User: What surface does this antibody Fv cover on its target, a plasmid stabilization protein from the Parcubacteria group? Here are the sequences.

Target: MTRIFFRPKALAGLGVAPRKYQLIINEAIRILEQGLFPPHTKKLEDSMDGYRTRVGRWRILFTLKSGEIEVVDIFLKKGKSDYKRRY

Starting design: VH: QVQLQQSGDDLVKPGASVKLSCKASGYTFTDHHIDWIKQRPGQGLEWIGRINPKSGTTYYNEIFKGKATLTVDISSSTAYIQLSSLSSEDSAVYFCARIIRYKQALGYWGQGTSVTVSS VL: DIQMTQSPASLSASVGETVTITCRTSGDSNGMMAWYQQKQGKSPQLLVYNAKNLADGVPSRFSGSGSVTQYTLKISSLQPEDFGNYYCQHLYHESVTFGGGTKVEIK

Co-folded model of the target and the binder:
Amino acid sequence: MTRIFFRPKALAGLGVAPRKYQLIINEAIRILEQGLFPPHTKKLEDSMDGYRTRVGRWRILFTLKSGEIEVVDIFLKKGKSDYKRRY
Amino acid sequence: QVQLQQSGDDLVKPGASVKLSCKASGYTFTDHHIDWIKQRPGQGLEWIGRINPKSGTTYYNEIFKGKATLTVDISSSTAYIQLSSLSSEDSAVYFCARIIRYKQALGYWGQGTSVTVSS
Amino acid sequence: DIQMTQSPASLSASVGETVTITCRTSGDSNGMMAWYQQKQGKSPQLLVYNAKNLADGVPSRFSGSGSVTQYTLKISSLQPEDFGNYYCQHLYHESVTFGGGTKVEIK
Repeated sequence: MTRIFFRPKALAGLGVAPRKYQLIINEAIRILEQGLFPPHTKKLEDSMDGYRTRVGRWRILFTLKSGEIEVVDIFLKKGKSDYKRRY
Repeated sequence: QVQLQQSGDDLVKPGASVKLSCKASGYTFTDHHIDWIKQRPGQGLEWIGRINPKSGTTYYNEIFKGKATLTVDISSSTAYIQLSSLSSEDSAVYFCARIIRYKQALGYWGQGTSVTVSS
Repeated sequence: DIQMTQSPASLSASVGETVTITCRTSGDSNGMMAWYQQKQGKSPQLLVYNAKNLADGVPSRFSGSGSVTQYTLKISSLQPEDFGNYYCQHLYHESVTFGGGTKVEIK
């Protein structure tokens, strides 16, 4: 089981998500805890250890470093996004 | 070192059941899933299912529902597959395997157990 | 459920040749393709994970590439020990799918 760390802005983003998406995002986090990637997870080529999981228009940004996950941001995508700025 | 040691080969009669074992060592058993894979003679790899030893949660390939039952014994760090109502189509090598975290790949494999169903 | 088509089903090659094996998927695999080698009578061995990363101890003559729905395994300068069966694989937390396999034989 992997311990997952959340940055404050990720917790804030989760808190403002509609209840339906909070449940789906929490399930994605549970999958990460088990050492797996949720559906629609992609490595970000412009990030050293950055990944993005897509849930509808919502995004979960996280890093994987030395076997540990840090959830950097959770946000509603509003068109073209600059993921690098959010790290 | 991660090791998965499987039980010995079995010769069984049609209609019977068999229970195969996979003993894990070199890691914390409850921290990782165990997957099971079937391979018929001269044929490819077929995923049977996955079990989470901590929760007992199972995931099955649809075609093996009703055929295979996955269980664990945490105290002995052993995973099991029970195959029921055996027929000649169940004659195969059965592997247990474990994912490498976040690599989405089965990096550790048991040696396989051959099950032969004969009349 | 992701469907996978692996091609070719078999190929013959000489030592020193370069061969490629392809997997096509029915949906976006997000670069989460793995490749295995299986020699007769043995367990599969991981070669490549996440489409292009070599597993520990795998010779650099093996390489993986691809994205979205098409992935390739390339074996440059085939060696005698490279003959055998190869499988692609896609994995989710709730399911695993293998390609049909490719038998690589000595010409």

Model: It covers a patch formed by the target's N-terminus, the end of a helix with the loop that follows, and nearby strand residues. The patch mixes nonpolar side chains, including L32, L36, F37, L64 and I69, with polar groups such as T2, Q34 and exposed backbone. All structures and binding outcomes here are computational estimates, and none has been measured.

Numbering runs sequentially along each chain, without an antibody numbering scheme. Binder residues are marked VH or VL, and unmarked residues belong to the target.

User: What does VH Y102S do to the starting design?

Model: The mutant underperforms badly in silico. In CDR-H3, the tyrosine lies against T2, L32, G35, L36, F37, L64 and I69. It hydrogen-bonds to T2 and the L32 backbone, while its own backbone bonds to that of G35. With serine, no reliable complex is predicted, probably because such a short side chain leaves this largely nonpolar pocket empty.

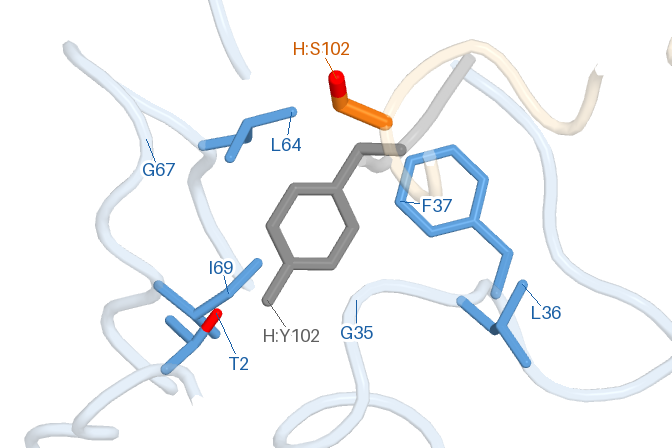
VH Y102S is overlaid on the earlier pose near T2, L36, F37 and I69, with the old side chain gray, the new one orange and target residues blue. Each close-up shows one of several predicted models, with close polar atoms joined by dashes; the text follows the consensus of the predictions, so the two can differ.

User: And VH R101E together with VH Y102P?

Model: The predicted effect is strongly negative. VH R101 rests against G35, next to the tyrosine's pocket, and the mutant has no dependable binding pose. Glutamate reverses a charge, while proline removes the aromatic ring and the backbone NH and restricts the loop. Either could do harm, and their shares can't be separated.

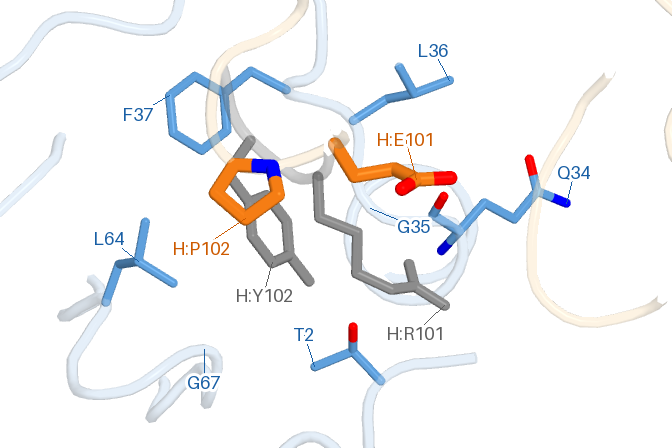
VH R101E and VH Y102P are laid onto the earlier pose beside T2, G35, L36 and F37.

User: What about VH D31L, in CDR-H1?

Model: This is expected to be a much weaker binder. The aspartate hydrogen-bonds to the backbone of M1, and with leucine the model cannot place the Fv with confidence. Leucine's side chain forms no hydrogen bonds, so it may be a poor neighbor for the polar end of the target chain.

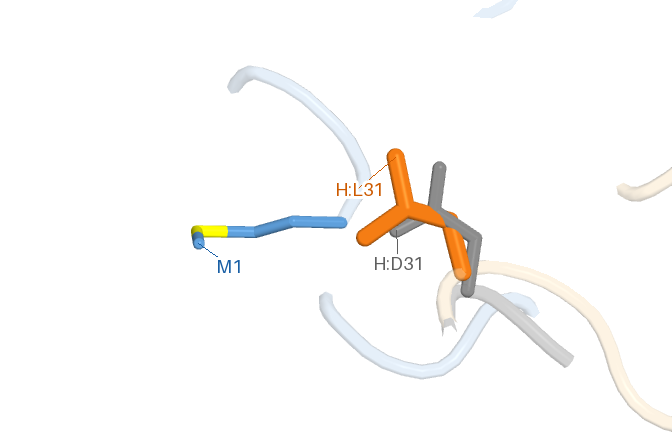
VH D31L is shown next to M1.

User: How does VH D31E compare?

Model: It performs about as well as the starting design in silico. Glutamate only grazes M1, losing the hydrogen bond, while a salt bridge appears between VL E94 and R30. That particular hydrogen bond therefore seems dispensable, and the contrast with leucine suggests that acidic or polar character matters more. The starting design remains the running best.

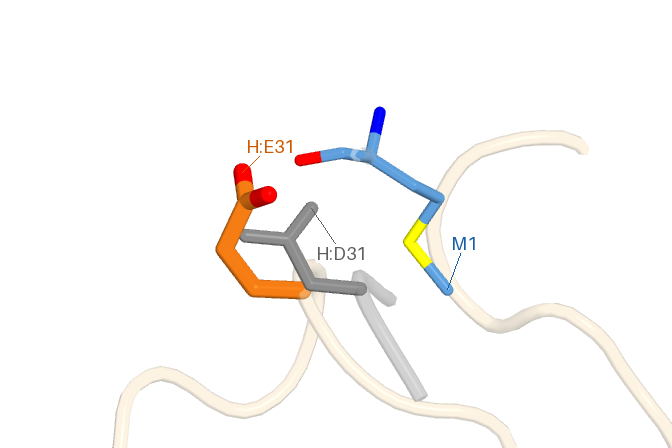
VH D31E appears beside M1.

User: What happens with VH N52V, in CDR-H2?

Model: The predicted effect is neutral. Neither asparagine nor valine keeps a steady contact with the target, which may explain the tolerance. Elsewhere, VH R101 gains a hydrogen bond to T2 and VL D28 a salt bridge to K42, but these bring no clear benefit, and the mutation is not kept.

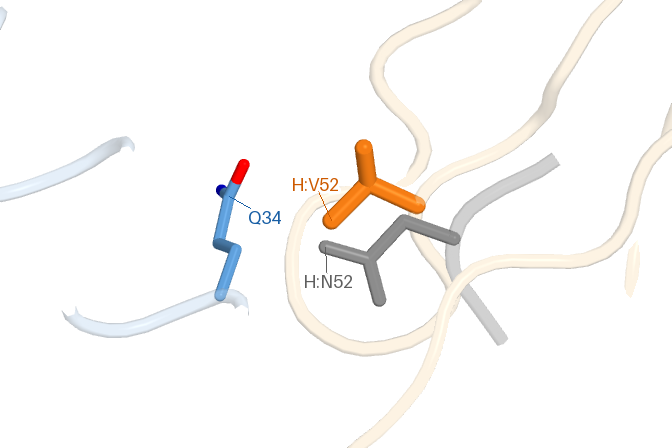
VH N52V is drawn with Q34.

User: And VH Q104N, in CDR-H3?

Model: It outperforms the starting design in silico and becomes the running best. Like glutamine, asparagine sits against L36 and F37 and hydrogen-bonds to the F37 backbone. Around it, VH H33 gains contact with M1 and VL E94 forms a salt bridge with R30, while VH R101 slips away from G35. The amide, now one carbon closer to its own backbone, may let the Fv settle differently, though the local contacts alone don't explain the gain.

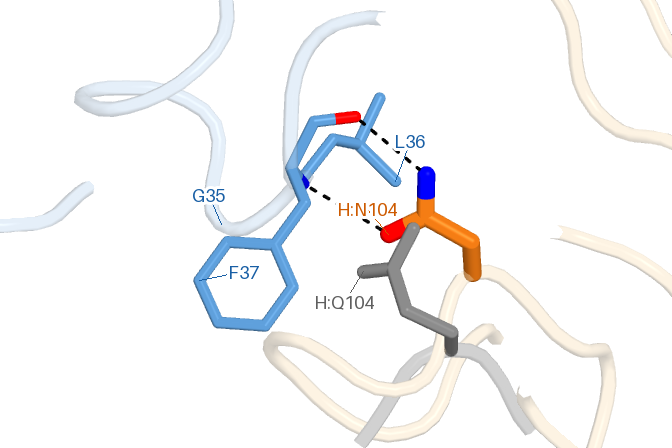
VH Q104N is shown with G35, L36 and F37.

User: What does VH R101K do on that background?

Model: It is expected to help. The arginine here only brushes M1, T2 and G35, whereas lysine rests against G35, although VH N104 loses its packing with L36. Lysine keeps the positive charge with a smaller tip, which plausibly fits better against the exposed backbone of a glycine. The running best now carries VH Q104N and VH R101K.

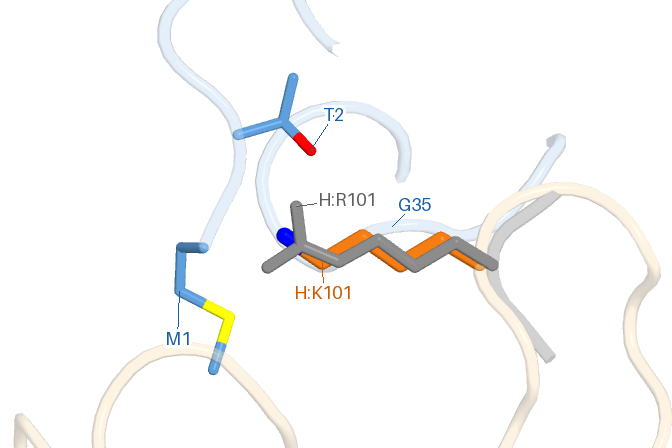
VH R101K is seen near M1, T2 and G35.

User: What about VL Y92N, in CDR-L3?

Model: The mutant is level with the running best in silico. The tyrosine lies against P39, while asparagine gives that up and makes only glancing contact with L36. VH K101 gains a hydrogen bond to T2, and VL E94 is no longer close to the like-charged E27, but VH Y59 loses a hydrogen bond to Q34. These changes may cancel out, and the running best stays as it is.

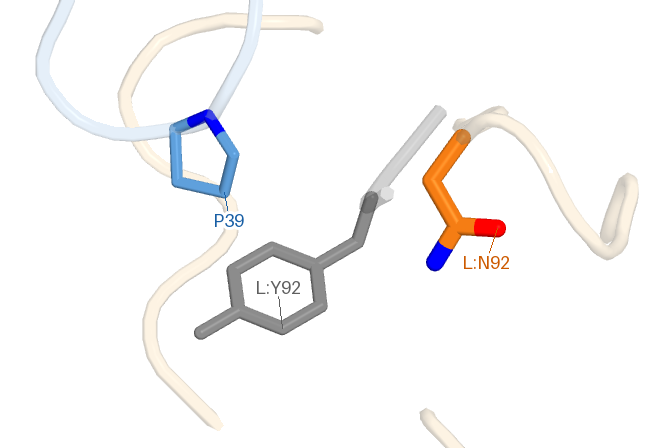
VL Y92N is drawn beside P39.

User: And VH K101I combined with VL N30D?

Model: Together they are expected to hurt severely. In the running best, VH K101 contacts G35 and VL N30, in CDR-L1, contacts H40. The mutant yields no trustworthy pose. Isoleucine replaces a flexible, charged side chain with a branched, nonpolar one, and aspartate adds negative charge at the interface's edge. Neither is tested alone, so the cause remains open.

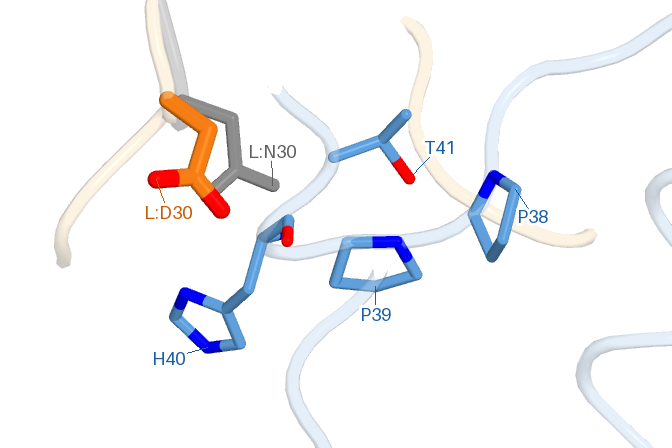
VL N30D is superimposed on the earlier pose near P38, P39, H40 and T41.

User: How does VL M32L fare?

Model: Little change in binding is predicted. This CDR-L1 methionine touches F37 and T41. Leucine keeps only F37, while VH N104 regains L36. Either nonpolar side chain seems adequate beside the phenylalanine ring, and the running best keeps methionine.

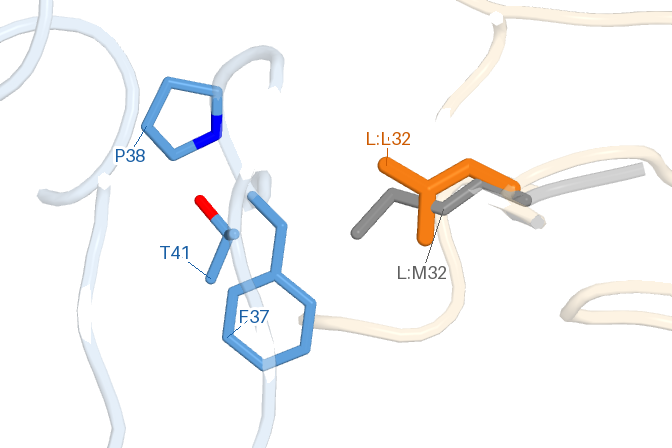
VL M32L is shown with F37, P38 and T41.

User: What about VH Y102Q?

Model: A far weaker binder is expected. The tyrosine still holds its pocket and hydrogen bonds in the running best, but glutamine gives no convincing complex. It is longer than serine and can hydrogen-bond, yet it lacks a broad ring to lay against L32, F37, L64 and I69. Reach and polarity are apparently not enough.

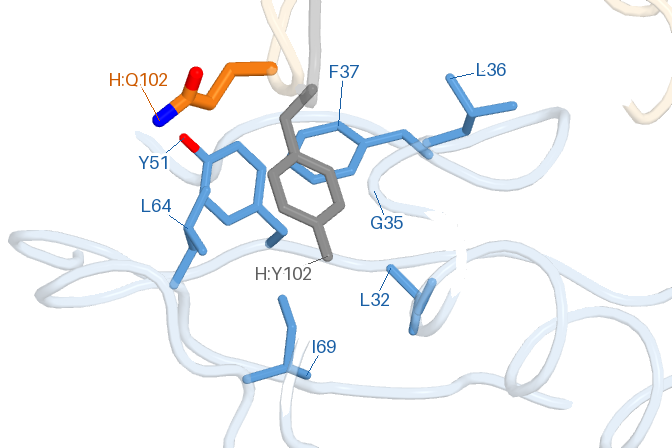
VH Y102Q is pictured among L32, L36, F37, L64 and I69.

User: And VH H33Y with VH Y102L?

Model: This pair underperforms by a wide margin in silico. VH H33, in CDR-H1, lies against M1 and Q34, and the mutant's pose is too uncertain to assign new contacts. Leucine is nonpolar like much of the VH Y102 pocket, but lacks the flat ring and hydroxyl. A bulkier residue at VH 33 could also crowd the target, so leucine cannot take the blame alone.

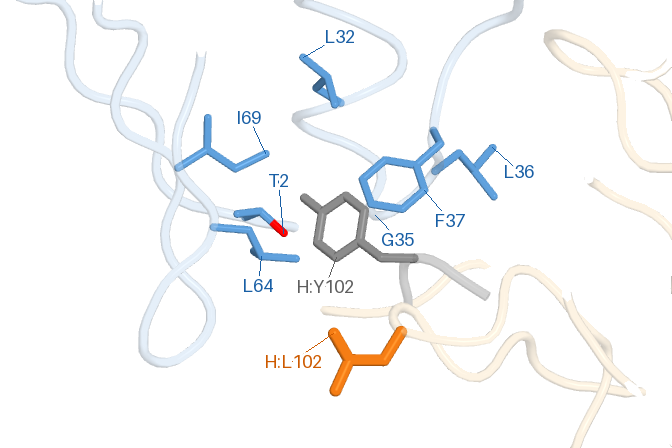
VH Y102L is placed on the earlier pose among T2, L32, F37, L64 and I69.

User: What do VH D31Y and VH I99D do together?

Model: Their predicted effect is sharply negative. In the running best, VH D31 makes a backbone-to-backbone hydrogen bond with M1, and VH I99, in CDR-H3, packs against L36. The new tyrosine scarcely reaches M1, and the new aspartate has no lasting target contact. Losing the acid at VH 31 and putting a charge beside a leucine are both plausible costs, but neither is isolated here.

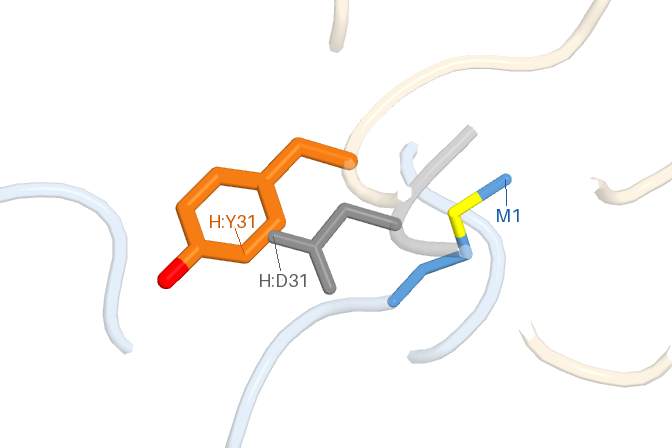
VH D31Y is shown beside M1.

User: What about VH R50M, in CDR-H2?

Model: It is expected to hurt a great deal. The arginine makes only faint contact with L36, yet methionine leaves the model without a credible pose. Direct contacts don't explain this. The arginine might support neighboring loops or contribute a useful charge.

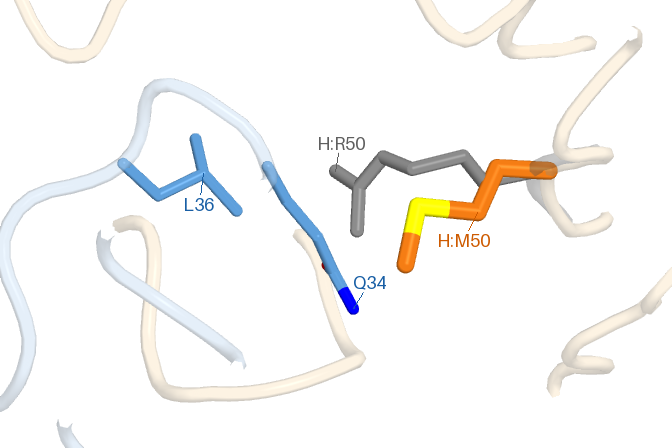
VH R50M is overlaid on the earlier pose near Q34 and L36.

User: And VH K103Y together with VL Y92N?

Model: This mutant is expected to be a stronger binder, and it becomes the running best with both mutations. Neither lysine nor tyrosine at VH 103, in CDR-H3, steadily touches the target. VL N92 again trades P39 for a slight touch on L36, with the same accompanying gains and losses as before, and this time VH N104 also recovers L36.

Since VL Y92N alone is neutral on the same background, the gain points to VH K103Y, by itself or through the pairing. It may act indirectly, perhaps by steadying the loop between VH Y102 and VH N104.

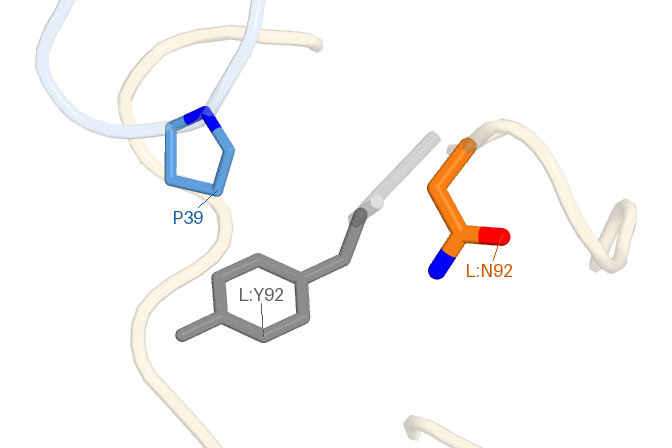
VL Y92N appears next to P39.

User: What happens with VH Y102H plus VL H93V?

Model: In silico, it greatly underperforms the running best. VL H93, in CDR-L3, hydrogen-bonds to E27 and leans on I31 in the target's helix, and valine's side chain cannot make that bond. Histidine at VH 102 is aromatic, but smaller and more polar than tyrosine, so it may fill the pocket poorly. No reliable pose emerges, and either mutation could be responsible.

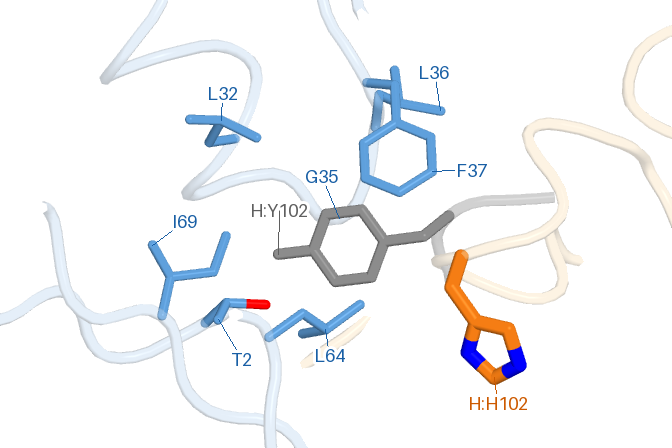
VH Y102H is laid onto the earlier pose among T2, L32, F37, L64 and I69.

User: Which design comes out best overall?

Model: The one carrying VH R101K, VH K103Y, VH Q104N and VL Y92N. It is expected to be a much stronger binder than the starting design, and its interface is modelled with confidence.

Final design: VH: QVQLQQSGDDLVKPGASVKLSCKASGYTFTDHHIDWIKQRPGQGLEWIGRINPKSGTTYYNEIFKGKATLTVDISSSTAYIQLSSLSSEDSAVYFCARIIKYYNALGYWGQGTSVTVSS VL: DIQMTQSPASLSASVGETVTITCRTSGDSNGMMAWYQQKQGKSPQLLVYNAKNLADGVPSRFSGSGSVTQYTLKISSLQPEDFGNYYCQHLNHESVTFGGGTKVEIK

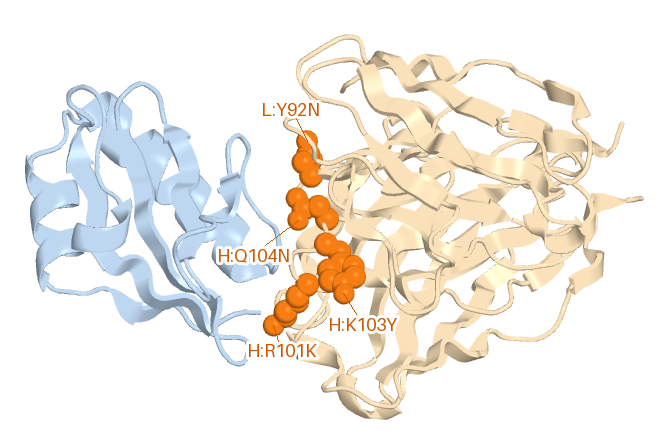
The whole final complex shows the target in pale blue, the binder in pale orange and the changed side chains as orange spheres.

User: So what does this target want from a binder?

Model: Above all, the predictions favor tyrosine at VH 102, filling the pocket lined by L32, L36, F37, L64 and I69 while hydrogen-bonding to T2 and the target backbone. Around it they favor lysine at VH 101, which contacts G35 and bonds to M1 and T2 in the final design, and a short amide at VH 104 for the F37 backbone. Tyrosine at VH 103 is favored too, though tested only alongside VL Y92N.

At the edges, they favor an acidic residue at VH 31 near M1, methionine or leucine at VL 32 against F37, and retaining VH R50. VH H33 against M1 and Q34, VH I99 against L36, VL N30 at H40 and VL H93 at E27 look worth keeping, although each is changed only as part of a pair. VH 52 and VL 92 each tolerate the one substitution tried.

The predictions argue against replacing VH Y102, putting leucine at VH 31, or assuming that a residue with little target contact is free to change.